# Designing an antibody against a DUF2018 family protein

The target is a DUF2018 family protein from Campylobacterales.

Target sequence (residues named without a prefix): MSELQYLPLLNVEYFKAFNNTENIEIQNAVKISLMMVKGFREILDELNFDEEKLRTLQFNLDDNYEVVEEIFKTMNESEIKKNLDDLLTQMVKLEMEIGDLILEHRHAS

Starting antibody Fv (heavy chain H: and light chain L:, each numbered sequentially): VH: EVQLVESGGGVVQPGGSLRLSCAASGFTFSDYDMHWVRQAPGKGLEWVSVIYSNTDKSYYADSVKGRFSISRDDSKNSLYLQMNSLRTEDTALYYCAKDIDVELMTSSSDLGTFDVWGQGTTVTVSS VL: QSVLTQPPSASGTPGQRVTISCSGSSSNFRYGNINWYQQLPGTAPKLLIYSNNKRPSGVPDRFSGSKSGTSASLAISGLQSEDEADYYCAAGLFSNKAVFGGGTKLTVL

Computed backbone of the complex, before any changes:
């Protein structure tokens, strides 16, 4: 398994930025995103490729993306909105990395 | 000669059920993710559901989640859509669609591109 | 949910070049590939363009696609009467979901 190039760096500073917002949906989406990154890391640490786990993670990440994006579209310009745009971008990059691993494995077959 | 042929459409009352089928030929059905896409009369295309080629996993548009169930039988080269609790807004032409050949792809973002479509089967939900 | 915006209609005369736009504001649109479908009257959609600008076998080279940031375009050069159809842009999300634009009805005058 090759090292992932664009795995997002979700950290406590992201969480702090969103904890200062009243929007609990954003706070939950950030927590879920951190858990998804951890879950992806755990799948990568396994010795066997598991497409089903990767697809499940990918679909859950997409669902979380939709929640965050709907909130983002309603926001005025702000530092929180910029941070949320970065979070949305990192979720897409993670989905791309997962998809590329699946395609790489399908090509080898 | 790649072909998808849908069947099972009809007229039902709201709250009713229908089961759609899609017969596939001309390609190795078990290698491809398969989809249902619908088109209400005079309207655009709406993705409905996907079932993956190598798992029992399936996913649904929010508008049908909990009411529709997609399934496949690789031994019969067949895709199915069980539609329950039908509503008038489910009235549409339902297409079976094959996800893009891996050889054509330049990125994983090409997944969800449909290179083969069936002719569709009509579902009408009316009182 | 992601929205792809197309003009509801377009028109041209035989021999002209016509473009149909598609725009989206989401991160999926910015980083993902766009595809286009042609739907002739009374028929199923047909894949016309994939990966932003690639043509499947059998699609004439007078059809071309491009994508830049939040905007994508389908161009038809040497317009012919048989090009009269509905055209849809679409984006595949990495979890294999598809999002379609509202469609553009092209009239050949």
């Amino acid at each position: 398994m090759s090292e992932l190039q664009y795995l997002p760096l979700l950290n406590v500073e992201y969480f702090k930025a969103f904890n200062n917002t009243e929007n609990i949906e954003i706070q939950n989406a950030v927590k879920i995103s951190l858990m998804m990154v951890k879950g992806f890391r755990e799948i990568l640490d396994e010795l066997n490729f598991d497409e089903e786990k990767l697809r499940t993670l990918q679909f859950n990440l997409d669902d979380n993306y939709e929640v965050v994006e709907e909130i983002f579209k309603t926001m005025n310009e702000s530092e929180i909105k910029k941070n949320l745009d970065d979070l949305l971008t990192q979720m897409v990059k993670l989905e791309m990395e997962i998809g590329d691993l699946i395609l790489e494995h399908r090509h080898a077959s | 000669e790649v072909q998808l042929v849908e069947s099972g459409g009809g007229v039902v009352q709201p709250g009713g059920s229908l089961r759609l089928s899609c017969a596939a030929s001309g390609f190795t059905f078990s290698d491809y993710d398969m989809h249902w896409v619908r088109q209400a009369p005079g309207k655009g295309l709406e993705w409905v559901s996907v079932i993956y080629s190598n798992t029992d996993k399936s996913y649904y548009a929010d508008s049908v989640k909990g009411r529709f169930s997609i399934s496949r039988d690789d031994s019969k080269n067949s895709l199915y859509l069980q539609m329950n609790s039908l509503r008038t807004e489910d009235t549409a032409l339902y297409y079976c669609a094959k996800d893009i050949d891996v050889e054509l792809m330049t990125s994983s973002s090409d997944l969800g591109t449909f290179d083969v479509w069936g002719q569709g089967t009509t579902v009408t939900v009316s009182s | 949910q992601s929205v792809l915006t197309q003009p509801p209609s377009a028109s041209g005369t035989p021999g002209q070049r016509v473009t149909i736009s598609c725009s989206g504001s989401s991160s999926n649109f910015r980083y993902g590939n766009i595809n286009w479908y042609q739907q002739l009257p009374g028929t199923a959609p047909k894949l016309l363009i994939y990966s932003n600008n690639k043509r499947p076998s059998g699609v004439p080279d007078r059809f071309s696609g491009s994508k830049s940031g939040t905007s994508a375009s389908l161009a038809i050069s040497g317009l012919q009467s048989e090009d009269e159809a509905d055209y849809y842009c679409a984006a595949g999300l990495f979890s294999n979901k598809a999002v379609f634009g509202g469609g553009t009805k092209l009239t050949v005058l």

All structures and affinity changes described here come from computation rather than experiment.

## 1. H:N54Y

What happens when H:N54Y puts an aromatic ring into CDR-H2?

The mutation is expected to reduce affinity, so the starting antibody remains the parent sequence. H:N54 only grazes the target's E51 and R106, and with tyrosine the complex cannot be modelled reliably. The ring may be too bulky here, but there are no dependable new contacts to confirm that.

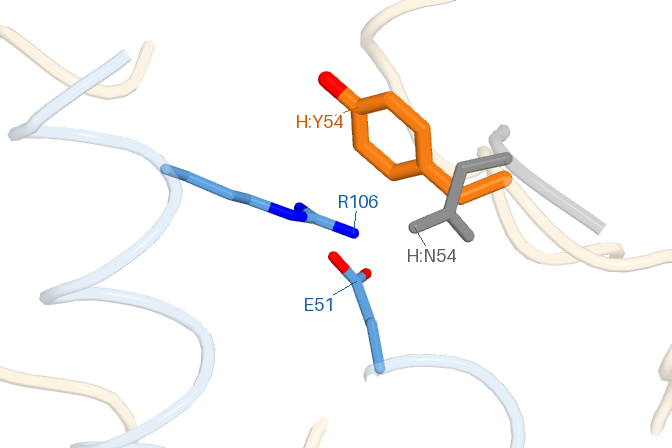
H:N54Y is shown beside E51 and R106, with the old side chain gray, the new one orange and the target residues blue. Only one of the repeated predictions is pictured each time, with dashes for its possible hydrogen bonds; a bond that most other predictions lack is treated as absent in the text.

## 2. L:Y31F

Does removing a hydroxyl from CDR-L1 with L:Y31F make a difference?

Predicted affinity stays about the same, and the parent sequence is retained. Tyrosine rests against T89 and V92, while phenylalanine keeps those contacts and adds K93. The ring appears to do the work, with little help from the hydroxyl.

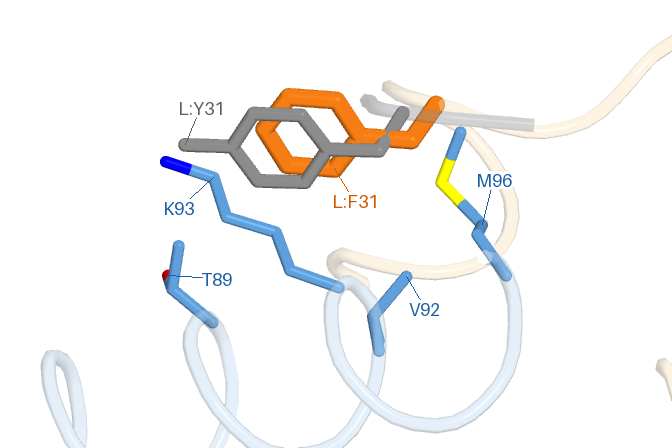
L:Y31F is shown with target residues T89, V92, K93 and M96.

## 3. L:F94L and L:S95Y

How does CDR-L3 respond when L:F94L and L:S95Y move its aromatic side chain along by one position?

This design is expected to reduce affinity and is set aside. In the parent sequence, L:F94 lies against V92 and E95, and L:S95 against F59. The variant has no trustworthy binding geometry, so contacts cannot explain the loss, and neither mutation can be blamed alone.

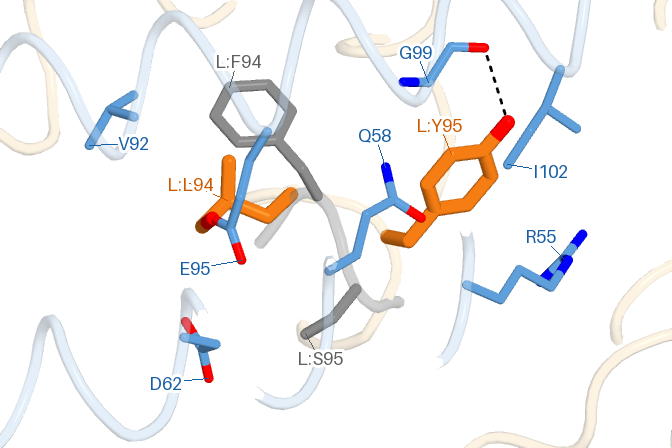
L:F94L and L:S95Y appear with target residues R55, Q58, D62, V92, E95, G99 and I102.

## 4. H:K57Q

What comes of H:K57Q, which trades a positive charge in CDR-H2 for a neutral amide?

It is expected to enhance affinity, and it joins the parent sequence. Lysine scarcely reaches T56, whereas glutamine hydrogen-bonds to T56 and the backbone of E52, and also packs against E52. An amide can both donate and accept hydrogen bonds, which probably suits this stretch of helix. The gain comes despite a lost hydrogen bond between H:S53 and R106.

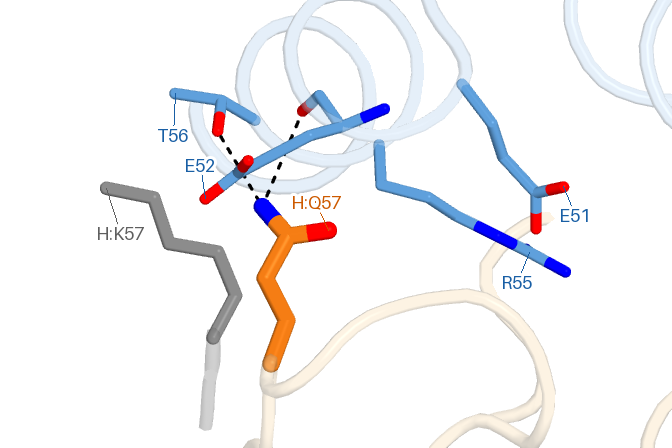
H:K57Q is drawn with target residues E51, E52, R55 and T56.

## 5. H:T55I and L:S27N

How does the antibody fare when H:T55I in CDR-H2 and L:S27N in CDR-L1 each replace a small hydroxyl side chain?

The pair is expected to reduce affinity, and neither is kept. H:I55 retains threonine's contacts with E51 and E52 and adds R55. L:N27 behaves like the serine, touching Y65 and V92 and hydrogen-bonding to T89 and, through its backbone, Y65. Isoleucine may be poorly suited to such charged surroundings, but the contacts reveal no clear cause.

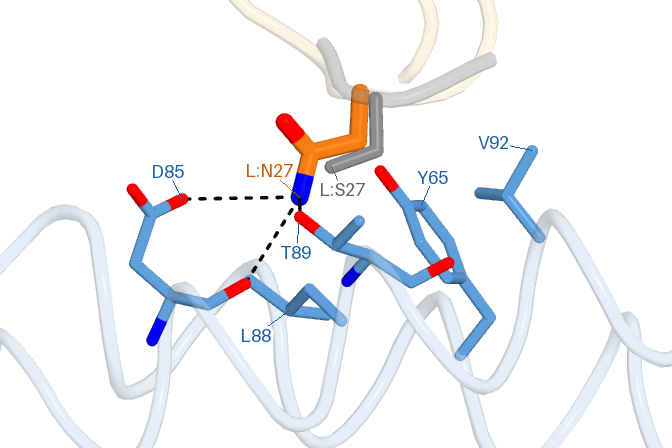
L:S27N is shown among target residues Y65, D85, L88, T89 and V92.

## 6. H:D33Y

What does H:D33Y do by exchanging an acid in CDR-H1 for tyrosine?

Affinity is expected to fall, so the aspartate stays. H:D33 forms salt bridges with R55 and R106. Tyrosine hydrogen-bonds to both arginines and E51, and leans on R106, but it carries no charge. Elsewhere, the H:V102 backbone gains a hydrogen bond to H107 and L:Y31 reaches M96. These additions apparently cannot make up for the lost charge pairing.

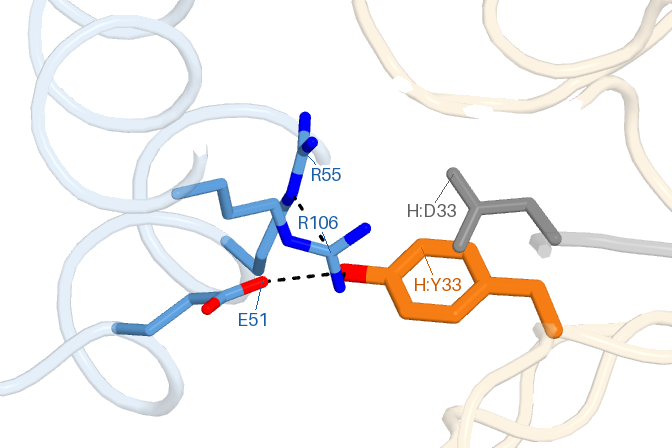
H:D33Y appears beside target residues E51, R55 and R106.

## 7. L:F94G

What if L:F94G removes a CDR-L3 side chain altogether?

Little change in affinity is expected, and the parent sequence keeps phenylalanine. Its ring contacts with V92, E95 and M96 disappear in the variant, but the backbone still hydrogen-bonds to Q58 and now also to R55. In addition, L:L93 meets E95, L:S95 hydrogen-bonds to E95, and H:N54 settles against R106. These adjustments may offset the missing ring.

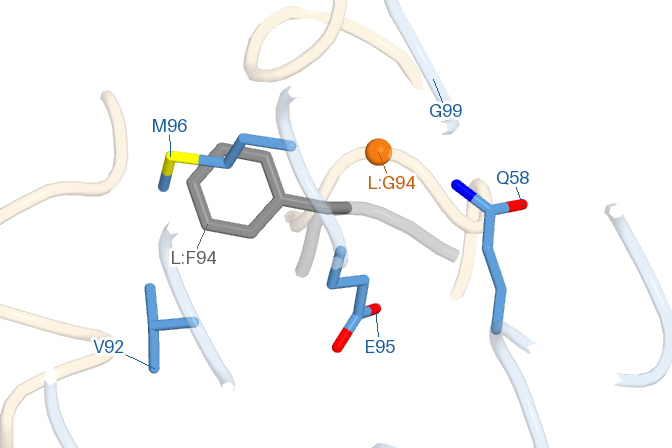
L:F94G is drawn with target residues Q58, V92, E95, M96 and G99.

## 8. H:L111W

How does the larger side chain of H:L111W affect CDR-H3?

Tryptophan is expected to enhance affinity and is carried forward. Leucine contacts only L103, while the indole spreads across G99, I102, L103 and R106. The H:V102 backbone also gains a hydrogen bond to H107. Because G99 has no side chain, it plausibly leaves a hollow on the helix that a broad, flat ring can fill.

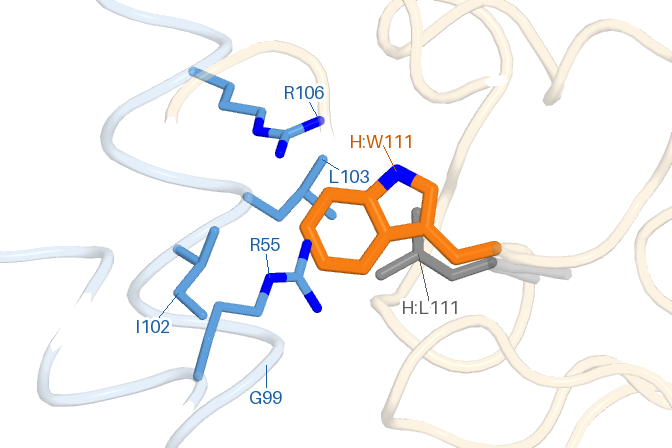
H:L111W is shown with target residues R55, G99, I102, L103 and R106.

## 9. H:S107P

What follows when H:S107P constrains the backbone of the same loop?

This mutation is expected to reduce affinity sharply and is discarded. H:S107 merely brushes D100 and L103, yet the proline variant cannot be placed on the target with confidence. Such light contacts do not account for the drop. Proline restricts backbone angles and removes an amide hydrogen, so it may distort the loop.

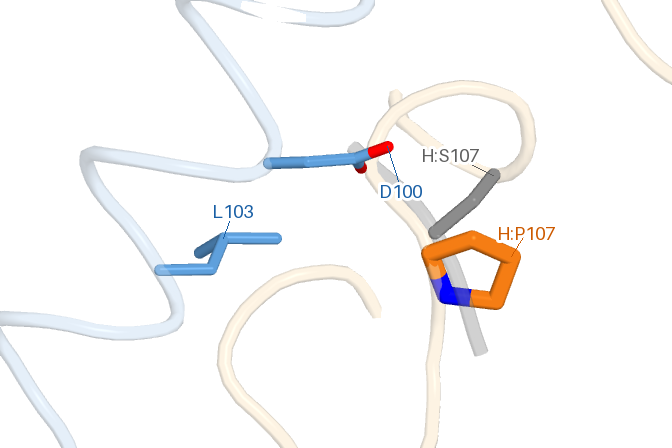
H:S107P appears next to target residues D100 and L103.

## 10. L:Y31F

With H:Q57 and H:W111 now in place, what is the effect of L:Y31F?

It is again expected to leave affinity essentially unchanged, and tyrosine stays. Either ring sits against T89, V92 and K93, supporting the idea that this CDR-L1 position contributes mainly through packing.

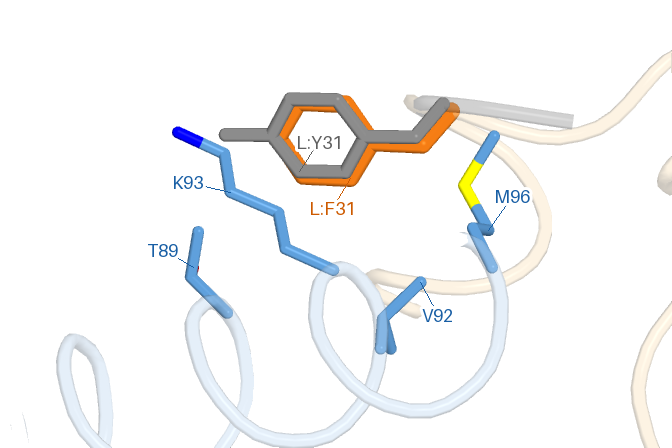
L:Y31F is drawn beside target residues T89, V92, K93 and M96.

## 11. H:M105I and L:G32K

What results from combining H:M105I, a branched side chain in CDR-H3, with L:G32K, a positive charge in CDR-L1?

Together they are expected to enhance affinity, and both enter the parent sequence. H:I105 keeps methionine's contact with L103 and adds a backbone hydrogen bond to H107. L:G32 has no lasting target contact, whereas lysine forms a salt bridge with E95 and lies along M96.

Elsewhere, L:F94 gains contact with L61 and L:K97 pairs with E66, while L:S27 loses its packing and backbone hydrogen bond with Y65. The added charge pairing is a plausible contributor, but the design does not separate the two mutations.

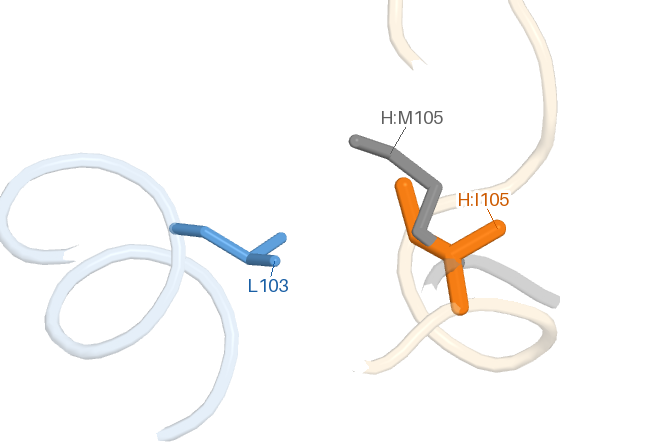
H:M105I is shown with target residue L103.

## 12. H:D33N

How much changes when H:D33N keeps this CDR-H1 residue's shape but removes its charge?

A large reduction in affinity is expected, and the parent sequence stands. Asparagine cannot reproduce the salt bridges to R55 and R106, and no reliable bound arrangement emerges. Since tyrosine also falls short here, the negative charge itself is probably what matters.

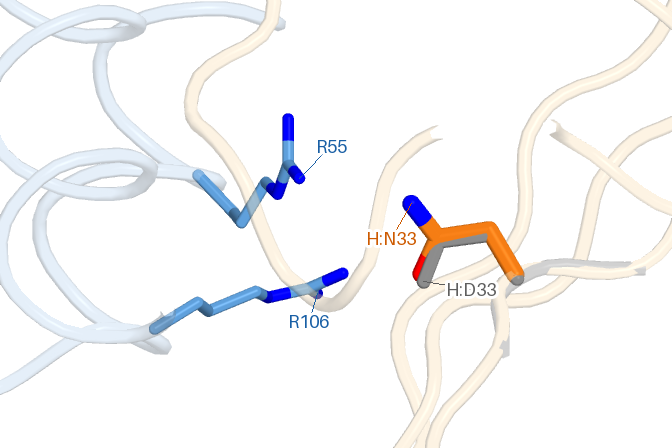
H:D33N is shown with target residues R55 and R106, with the variant overlaid on the earlier design's pose.

## 13. H:S107D and L:F94L

What happens when H:S107D adds an acid to CDR-H3 while L:F94L shrinks a side chain in CDR-L3?

The combination is expected to reduce affinity and is dropped. Like serine, H:D107 only skims D100 and L103. L:L94 retains contact with D62, Y65, V92 and E95 but loses L61. L:S95 gains contact with D62, and the salt bridge from L:K32 to E95 disappears. Repulsion between H:D107 and D100 could contribute, as could the light-chain changes.

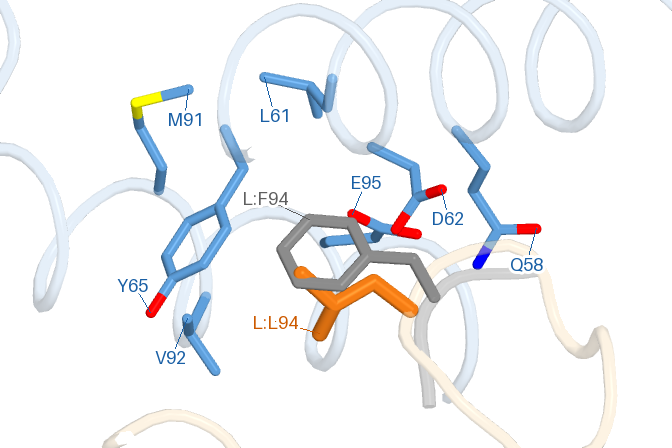
L:F94L appears among target residues Q58, L61, D62, Y65, M91, V92 and E95.

## 14. L:F94P and L:S95T

Where does predicted affinity go when L:F94P and L:S95T bring proline and threonine into CDR-L3?

It is expected to hold roughly steady, so the parent sequence is unchanged. L:P94 gives up phenylalanine's contacts with L61, D62, Y65 and V92, keeps E95, and adds M96 and a backbone hydrogen bond to R55. L:T95 touches Q58 in place of serine's F59 contact and backbone hydrogen bond to E95. The L:K32 salt bridge to E95 is also lost, suggesting that it is dispensable or that the new contacts compensate.

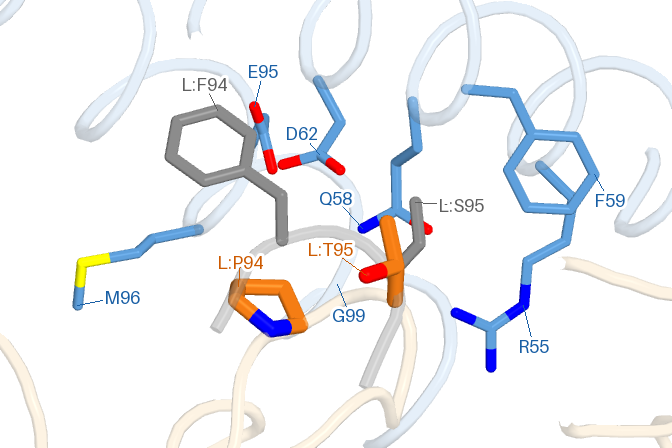
L:F94P and L:S95T are shown with target residues R55, Q58, F59, D62, E95, M96 and G99, with the old binder overlaid on the new pose.

## What the predictions favor

The best design is design 11, carrying H:K57Q, H:M105I, H:L111W and L:G32K: VH: EVQLVESGGGVVQPGGSLRLSCAASGFTFSDYDMHWVRQAPGKGLEWVSVIYSNTDQSYYADSVKGRFSISRDDSKNSLYLQMNSLRTEDTALYYCAKDIDVELITSSSDWGTFDVWGQGTTVTVSS VL: QSVLTQPPSASGTPGQRVTISCSGSSSNFRYKNINWYQQLPGTAPKLLIYSNNKRPSGVPDRFSGSKSGTSASLAISGLQSEDEADYYCAAGLFSNKAVFGGGTKLTVL

Its affinity is expected to be far higher than the starting antibody's, although the modelled interface is only moderately certain.

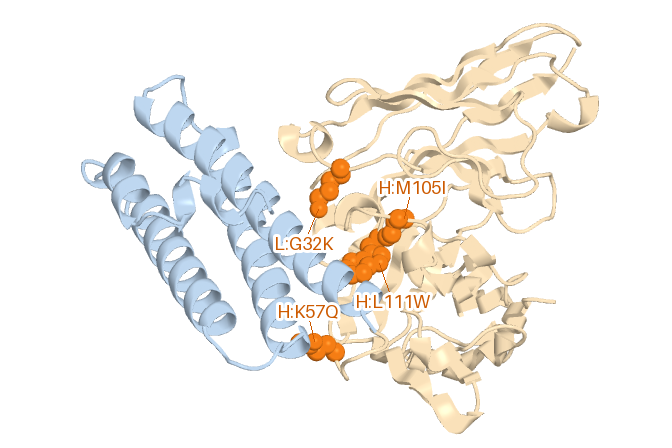
The final complex shows the target in pale blue and the antibody in pale orange, with side chains that differ from the start as orange spheres.

In the heavy chain, the predictions favor an acid at H:33 to pair with R55 and R106, an amide at H:57 to hydrogen-bond with E52 and T56, and a broad aromatic at H:111 over G99, I102 and L103. Isoleucine at H:105 against L103 and lysine at L:32 near E95 are favored as a pair.

In the light chain, either tyrosine or phenylalanine serves at L:31 against T89, V92 and K93. L:94 tolerates glycine, or proline alongside L:T95. Both designs with leucine there lose predicted affinity, though each carries another mutation.

The predictions argue most strongly against asparagine at H:33 and proline at H:107. They also disfavor tyrosine at H:33 or H:54, and H:T55I combined with L:S27N. Matching this target's charge and shape appears to matter more than simply adding contacts.